Changing a nanobody against the molybdopterin synthase sulfur carrier subunit

The target was the bacterial molybdopterin synthase sulfur carrier subunit.

Target sequence: MITVHIKLFALGRELIGTGELDWNCPEGTTVETLLKQLKNEYPRFAELTSFLTAVNMEYVEPNTALKDGDEVAIIPPVSGG

Starting nanobody, numbered sequentially along its chain: EVQLQASGGGFVQPGGSLRLSCAASGSTDGILAMGWFRQAPGKEREFVSAISLFGSGRSYYADSVKGRFTISRDNSKNTVYLQMNSLRAEDTATYYCAPAEGRGQEPQGDYWGQGTQVTVSS

Predicted structure:
């Protein structure tokens, strides 16, 4: 099991009810799997239909594997930027 | 919105050290990380270092400063520091602190009007 730190902004923060949470998941969990787990625990999270994911301050693809202590940010797109 | 104030610059000889401070006022709730950027005369502004404001507070560095610079955070004072050791003439620049959204990404907003000058004279 690994623990990752999740930061949420804007609509994502509202849908989950917090701006930060720690998440325990199996070793080898990918970003895509993490997002599915979040949707299972927080069904309203599925209402967030567009966002970027950063792991340790780098934007990543959904198949990226997570490691213990990773800092995962779920970032809604910004207008004009 | 957060307001960030950089300070601590100065004149130093090569091999010397300086510590920069970035004091935050206002809420950091919408900020992923606080970072240091620099701009030398005639060059584009470049990323120097950042420290995450969530999780374990991971630190990030540009390759050109790894092993010489250390970023840290004092949560009780809402302040980020950049300890700069083994300074070289190439480190001469105006240093700015600003929210960091990625390891090379500059934030939107005007964080570039005031910085702190670091001059390393050989």
């Amino acid at each position: 099991m690994i623990t990752v730190h999740i930061k949420l902004f804007a609509l994502g923060r509202e849908l989950i009810g917090t701006g930060e949470l720690d998440w325990n998941c199996p070793e080898g969990t990918t970003v895509e799997t993490l997002l599915k787990q979040l949707k299972n625990e927080y069904p309203r999270f599925a209402e967030l239909t567009s966002f970027l994911t950063a792991v340790n301050m780098e934007y990543v693809e959904p198949n990226t594997a997570l490691k213990d202590g990773d800092e995962v940010a779920i970032i809604p797109p910004v207008s004009g930027g | 919105e957060v307001q960030l104030q950089a300070s601590g610059g100065g004149f130093v000889q090569p091999g010397g050290s300086l510590r920069l401070s970035c004091a935050a006022s206002g809420s950091t709730d919408g900020i992923l990380a606080m970072g240091w950027f620099r701009q030398a005369p005639g060059k584009e502004r470049e990323f120097v270092s950042a420290i995450s404001l969530f999780g374990s507070g991971r630190s990030y560095y540009a390759d050109s400063v790894k092993g010489r610079f250390t970023i840290s955070r004092d949560n009780s004072k809402n302040t980020v520091y950049l300890q700069m050791n083994s300074l070289r003439a190439e480190d001469t620049a105006t240093y700015y602190c600003a929210p960091a959204e990625g390891r090379g990404q500059e934030p939107q907003g005007d964080y570039w009007g005031q910085g702190t000058q670091v001059t390393v004279s050989s």

All structures and shifts in binding were computed predictions, unconfirmed by experiment.

Trial 1. The binder was changed from G to A at position 30 in CDR1 and from R to H at position 58 in CDR2. The variant scored about level with the starting design. Neither could be placed reliably on the target, so contacts could not explain the result. The starting design was retained.

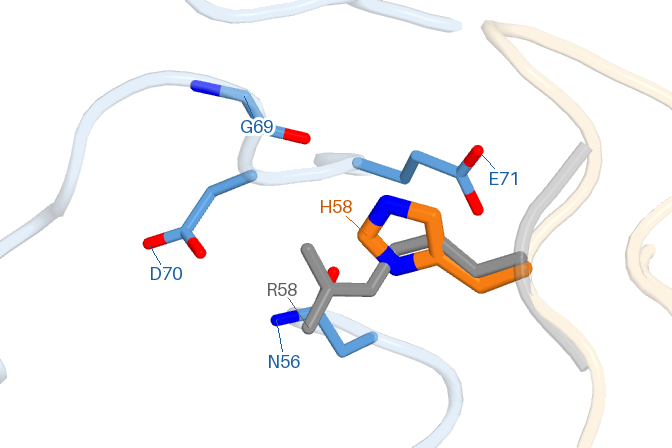
R to H at binder position 58, with the old side chain gray, the new one orange and target N56, G69, D70 and E71 blue. In every panel, a dashed line is a polar contact in that particular model; some don't hold up in repeat predictions, and the text doesn't count them.

Trial 2. A single change, S to P at position 56 in CDR2, had a positive predicted effect. The binder now adopted a well-defined position, with P56 resting against H5 and E71 in the target's strands. Proline restricts the backbone and offers a compact nonpolar ring, so it may have both shaped the loop and supplied a packing surface. This became the best design so far.

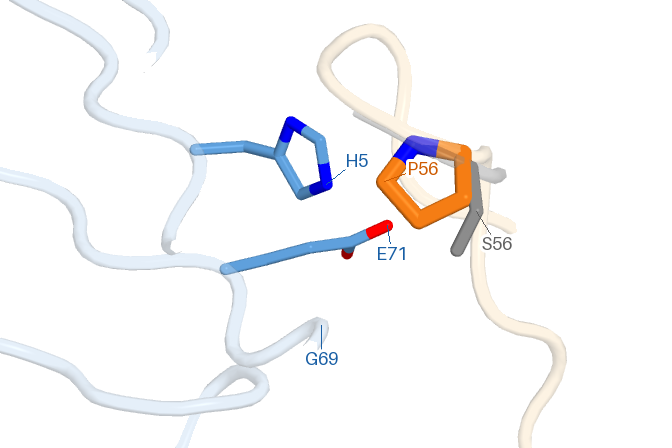
S to P at binder position 56, with target H5, G69 and E71.

Trial 3. Next door, G to P at position 55 scored far below the best design so far. Binder G55 had only brushed target H5, E20 and E71, yet its replacement left no reliable complex. Glycine can adopt backbone angles that proline cannot, and the loop probably needed that freedom or the space left by having no side chain. G55 was kept.

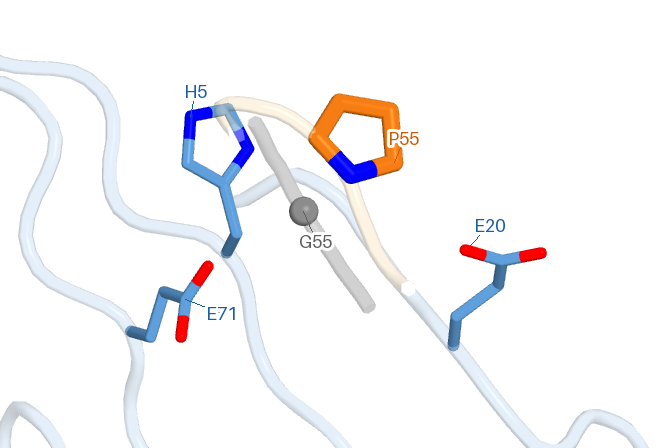
G to P at binder position 55, with target H5, E20 and E71.

Trial 4. This trial combined G to L at position 30, F to G at position 54 and G to S at position 57. The predicted effect was strongly negative, and the changes were dropped. In CDR2, F54 had lain against target H5, I6, K7, E20, E71 and V72, while the G57 backbone hydrogen-bonded to target E71. Binder G30 had grazed target F9. The variant had no dependable placement. Losing the broad aromatic surface was a plausible cause, although that change was not isolated.

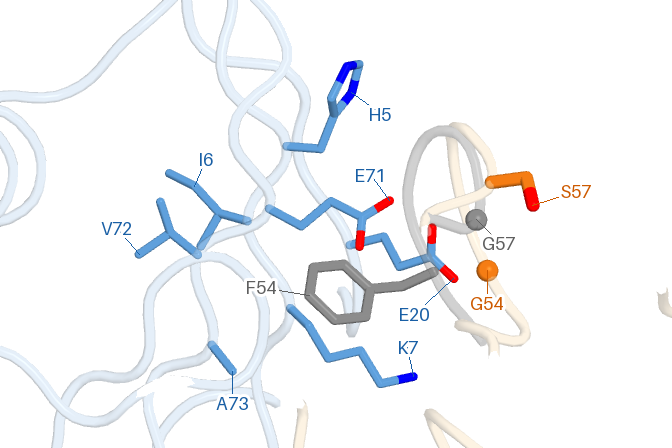
F to G at binder position 54 and G to S at 57, overlaid on the earlier pose with target H5, K7 and E71.

Trial 5. With R to G at position 58 and R to G at position 103, the binder was far inferior by the score. Its R58 had hydrogen-bonded to target N56 and packed against N56 and E71, while R103 in CDR3 had formed a hydrogen bond with target M57, backbone to backbone. No convincing complex remained. Glycine can still make backbone bonds, so lost side-chain contacts or looser loops may have been responsible. Both arginines stayed.

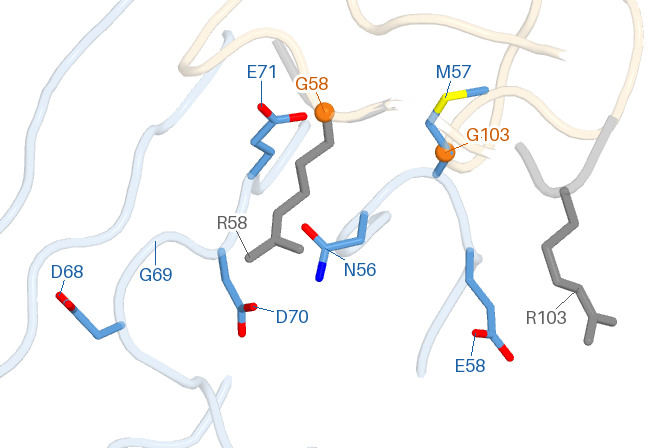
R to G at binder positions 58 and 103, overlaid on the earlier pose with target N56, M57, E58 and E71.

Trial 6. The changes were D to F at position 29, G to F at position 30 and A to S at position 50. They scored far below the best design so far and were discarded. Binder D29 had formed a salt bridge with R13 in a target helix, whereas G30 had little contact and A50 none that persisted. The variant's placement was uncertain, possibly because CDR1 lost a charge pair while having to accommodate bulky rings.

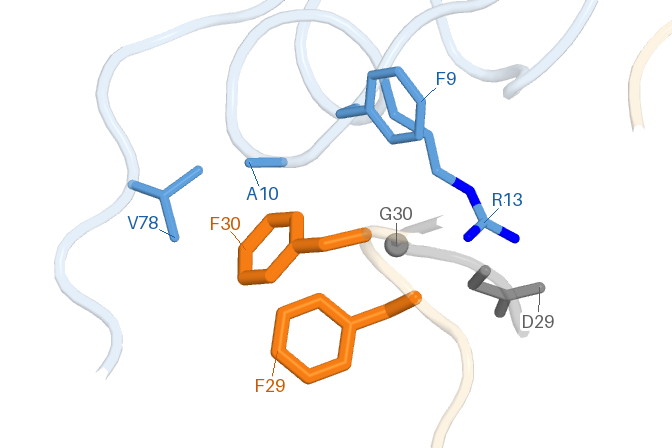
D to F at binder position 29 and G to F at 30, overlaid on the earlier pose with target F9, A10 and R13.

Trial 7. Pairing G to N at position 55 with G to D at position 102 had a negative predicted effect. Both glycines had made only light contact, G55 with target H5, E20 and E71, and G102 with target M57. The variant could not be positioned with confidence. Larger polar residues may have disturbed either loop, and neither change was kept.

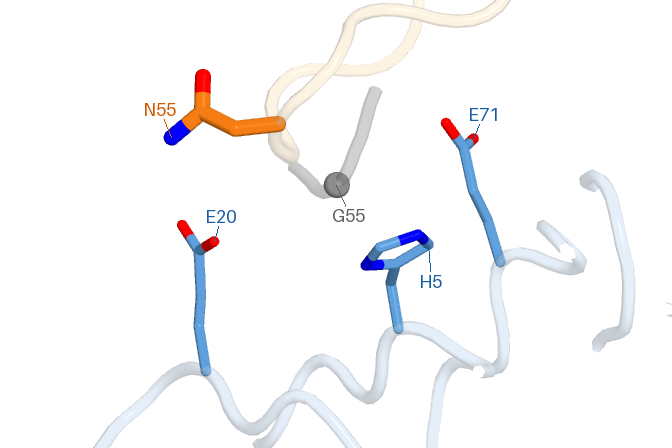
G to N at binder position 55, overlaid on the earlier pose with target H5, E20 and E71.

Trial 8. The binder received L to M at position 32, R to H at position 58 and A to V at position 100. It scored far above the best design so far and replaced it. In CDR1, L32 had contacted target F9 and A73, while M32 reached across target A54, M57, Y59, A73 and I75. Flexible methionine may have fitted this hydrophobic patch better than branched leucine. Binder H58 preserved the hydrogen bonds to target N56 and E71 and added one to the G69 backbone, while binder V100 made no lasting contact. Elsewhere, binder D29 gained contacts with target F9 and A10, and binder F54 with target A73, although binder Y60 stopped packing against target N56. No single change could take the credit, and H58 had already appeared in the neutral first trial.

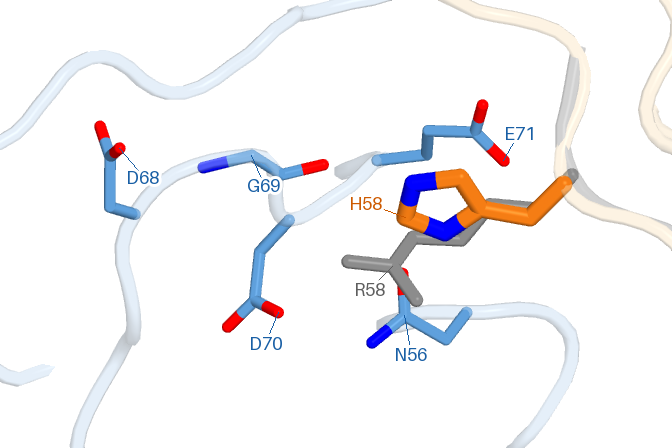
R to H at binder position 58, with target N56, D68, G69, D70 and E71.

Trial 9. In CDR3, E to I at position 101 was inferior by the score. Isoleucine packed against target M57 and Y59, which glutamate had only skimmed. However, binder M32 lost its packing on those same residues, and binder R103 lost a hydrogen bond to the target N56 backbone. The new contacts, including a backbone bond from binder G102 to target M57, apparently did not make up for those displaced. E101 stayed.

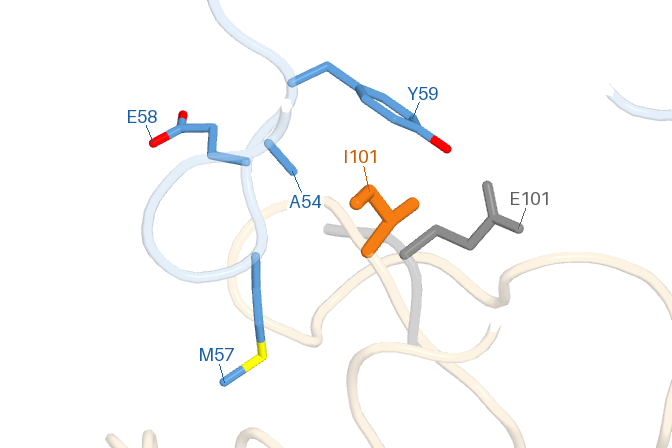
E to I at binder position 101, with target A54, M57, E58 and Y59.

Trial 10. This trial made I to F at position 31, E to R at position 101 and G to R at position 104. The predicted effect was positive, and all were carried forward. Binder G104 had lacked steady contact, but R104 formed a salt bridge with target E58, packed against M57 and E58, and hydrogen-bonded to the backbones of N56 and M57. Binder R101 reached target I75 and the P76 backbone, while binder F31, like I31, made only glancing contact. Positive charge near target E58 may have helped offset losses at binder D29, including its salt bridge to target R13.

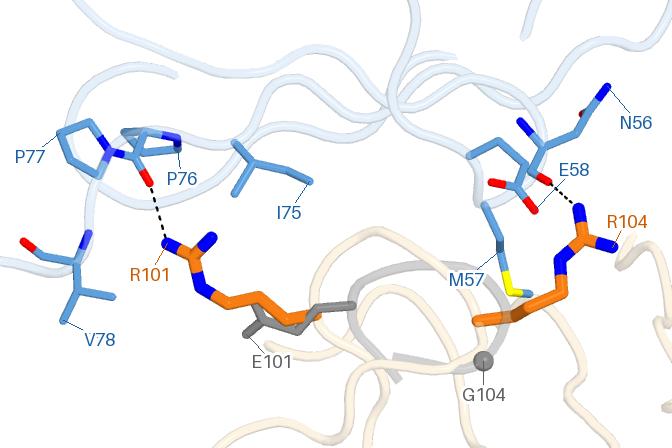
E to R at binder position 101 and G to R at 104, with the old binder overlaid on the new pose and target M57, E58, I75 and P76.

Trial 11. Changing G to N at position 102 and Q to G at position 105 gave a design superior by the score, which became the best design so far. The changed residues explained little: N102 only brushed target M57, and G105 lost glutamine's faint contact with target E58. The benefit may have been indirect, since binder D29 regained its salt bridge to target R13 and binder R103 gained a backbone hydrogen bond with target M57. Binder A50 and Y60 lost some packing.

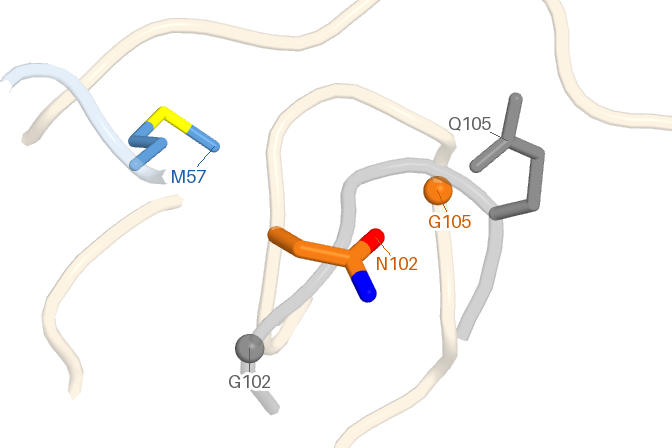
G to N at binder position 102 and Q to G at 105, with the old binder overlaid on the new pose and target M57.

Trial 12. Starting residues were restored by M to L at position 32, P to S at position 56 and H to R at position 58. The predicted effect was strongly negative. Binder L32 contacted target F9 instead of M57 and A73. Binder S56 hydrogen-bonded to target E71 but lacked proline's packing, and R58 traded the bond to target G69 for a salt bridge with D70. These new polar contacts apparently could not replace the earlier fit, and the reversions were rejected.

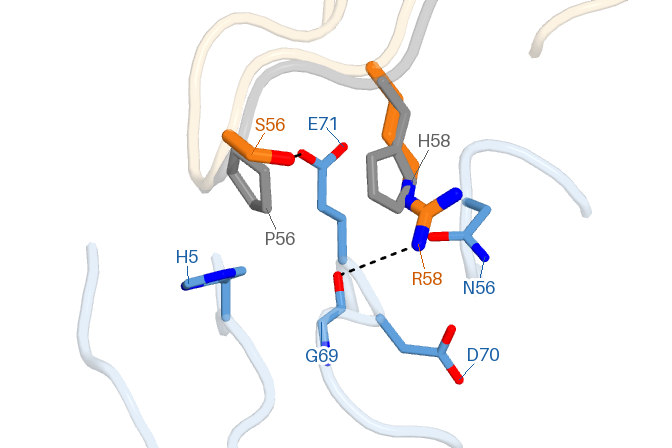
H to R at binder position 58 and P to S at 56, with target H5, N56, G69, D70 and E71.

Trial 13. G to P at position 55 was tried in the current background and scored far below the best design so far. Once more, light contacts with target H5, E20 and E71 gave way to an uncertain complex. Improvements elsewhere had seemingly not relaxed the loop's need for glycine, which was retained.

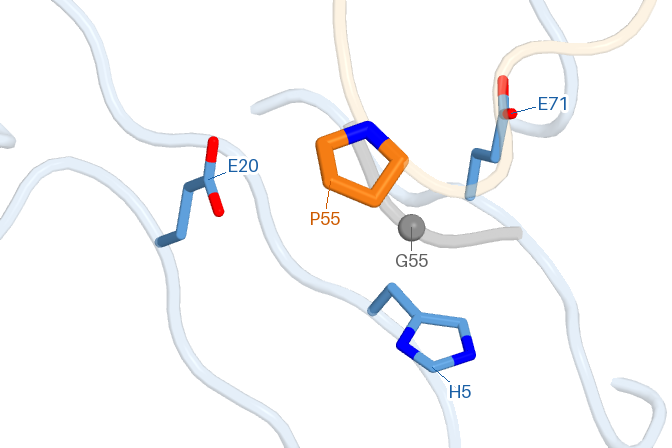
G to P at binder position 55, alongside target H5, E20 and E71.

Trial 14. Together, F to A at position 54, G to H at position 55 and R to L at position 101 were far inferior by the score and were dropped. No reliable placement emerged. Binder R101 had by now only grazed target Y59, so suspicion fell more on CDR2, where alanine removed the ring covering the target's strands and histidine added bulk beside it.

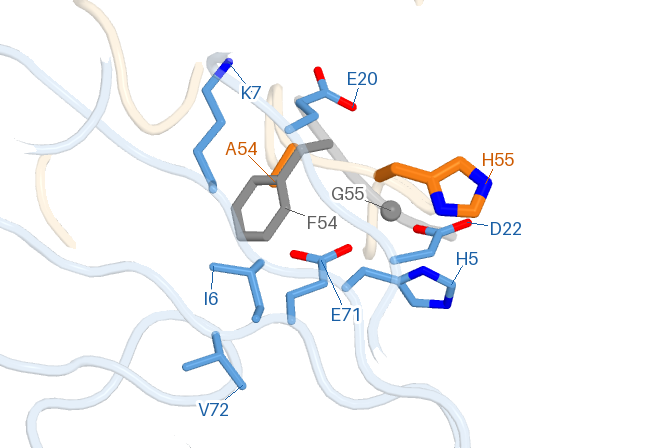
F to A at binder position 54 and G to H at 55, with target H5, K7, E20 and E71.

Trial 15. The changes were G to T at position 55, P to L at position 56 and N to D at position 102. Their predicted effect was strongly negative, and none was kept. Binder T55 gained a hydrogen bond to target E20, but binder F54 lost its packing there, and L56 merely skimmed target H5 and E71. Binder D102 remained peripheral, and D29 lost its bond to target K7. The added hydrogen bond may have come at the cost of the loop's close fit.

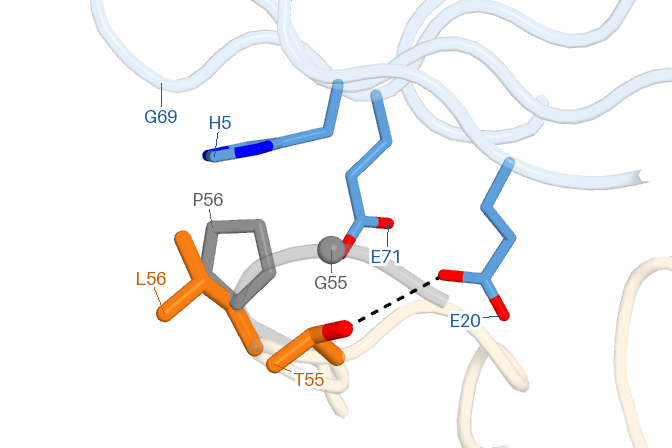
P to L at binder position 56 and G to T at 55, with target H5, E20, G69 and E71.

Trial 16. Within CDR2, F to E at position 54, G to Y at position 55 and H to S at position 58 scored far below the best design so far. The variant lacked a well-defined complex and was set aside. Glutamate may have been repelled by target E20 and E71, tyrosine may have crowded the loop, and serine was perhaps too short to reproduce histidine's bonds to target N56 and G69.

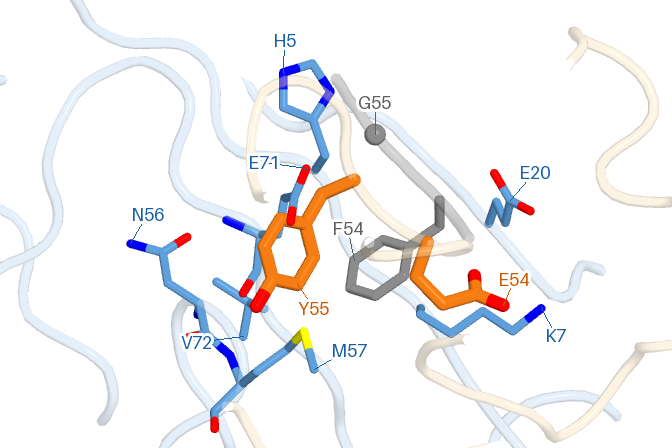
F to E at binder position 54 and G to Y at 55, overlaid on the earlier pose with target H5, K7, E20 and E71.

Trial 17. A variant with G to A at position 30, F to L at position 54 and G to S at position 55 was far inferior by the score and was not kept. Even these modest substitutions left the binder without a reliable placement. Leucine retained hydrophobic character but perhaps could not cover the strands as the flat ring had, although either glycine replacement could also have contributed.

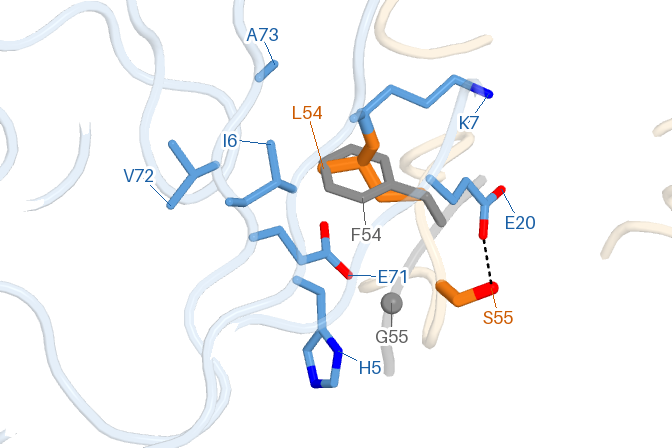
F to L at binder position 54 and G to S at 55, with target H5, K7, E20, E71 and A73.

Trial 18. For A to L at position 33, G to N at position 57 and H to L at position 58, the predicted effect was strongly negative. Binder A33 had nestled against target M57, G57 had bonded to target E71, and H58 to target N56, G69 and E71. The variant could not be confidently placed and was rejected. Crowding at positions 33 and 57 was plausible, as was the loss of side-chain hydrogen bonds at 58.

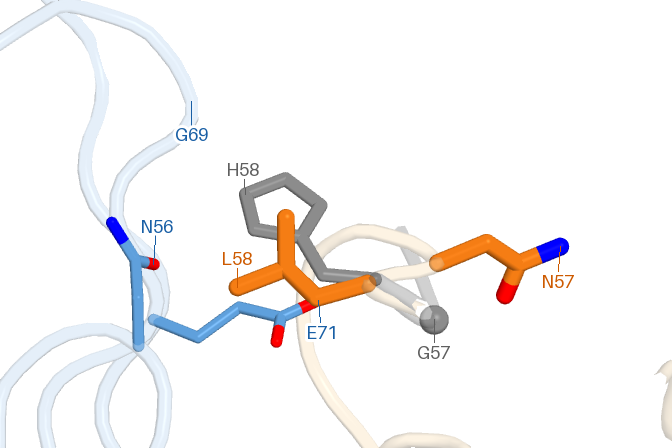
H to L at binder position 58 and G to N at 57, overlaid on the earlier pose with target N56, G69 and E71.

The best design overall came from trial 11. It scored far above the start, had a confidently predicted interface, and carried the new residues F31, M32, P56, H58, V100, R101, N102, R104 and G105.

Final sequence: EVQLQASGGGFVQPGGSLRLSCAASGSTDGFMAMGWFRQAPGKEREFVSAISLFGPGHSYYADSVKGRFTISRDNSKNTVYLQMNSLRAEDTATYYCAPVRNRRGEPQGDYWGQGTQVTVSS

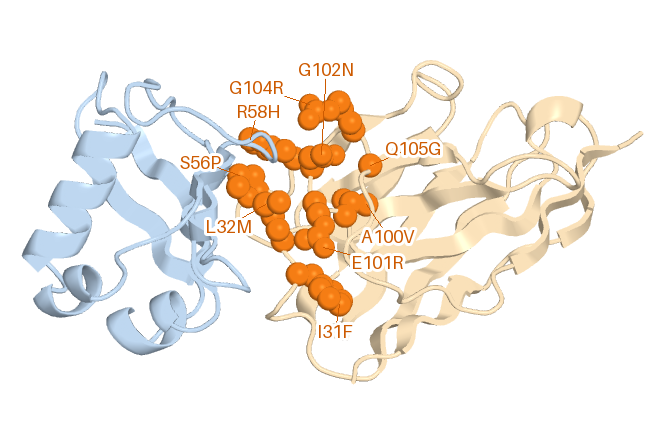
The whole final complex, with the target pale blue, the binder pale orange and side chains that differ from the start as orange spheres.

Against this target, the predictions favored a CDR2 fitted closely to the strands around target H5 and E71. That meant an aromatic F54, glycine at 55 and a compact P56, the only beneficial change tested alone. Binder S52 and the G57 backbone hydrogen-bonded to target E71, while the polar ring of binder H58 reached target N56 and G69.

Around target M57, the favored binder offered a flexible hydrophobic M32, a small A33 and the aromatic framework residue Y60. Complementary charges completed the modelled interface, with binder D29 pairing with target R13 and binder R103 with target E58. Binder R101 and R104 arrived in a favorable combination but were not among the final design's main contacts.

The predictions disfavored proline at binder position 55, isoleucine at 101, and every combination that replaced F54, G55 or G57. They also argued against gaining a hydrogen bond, salt bridge or hydrophobic contact at the expense of packing already in place.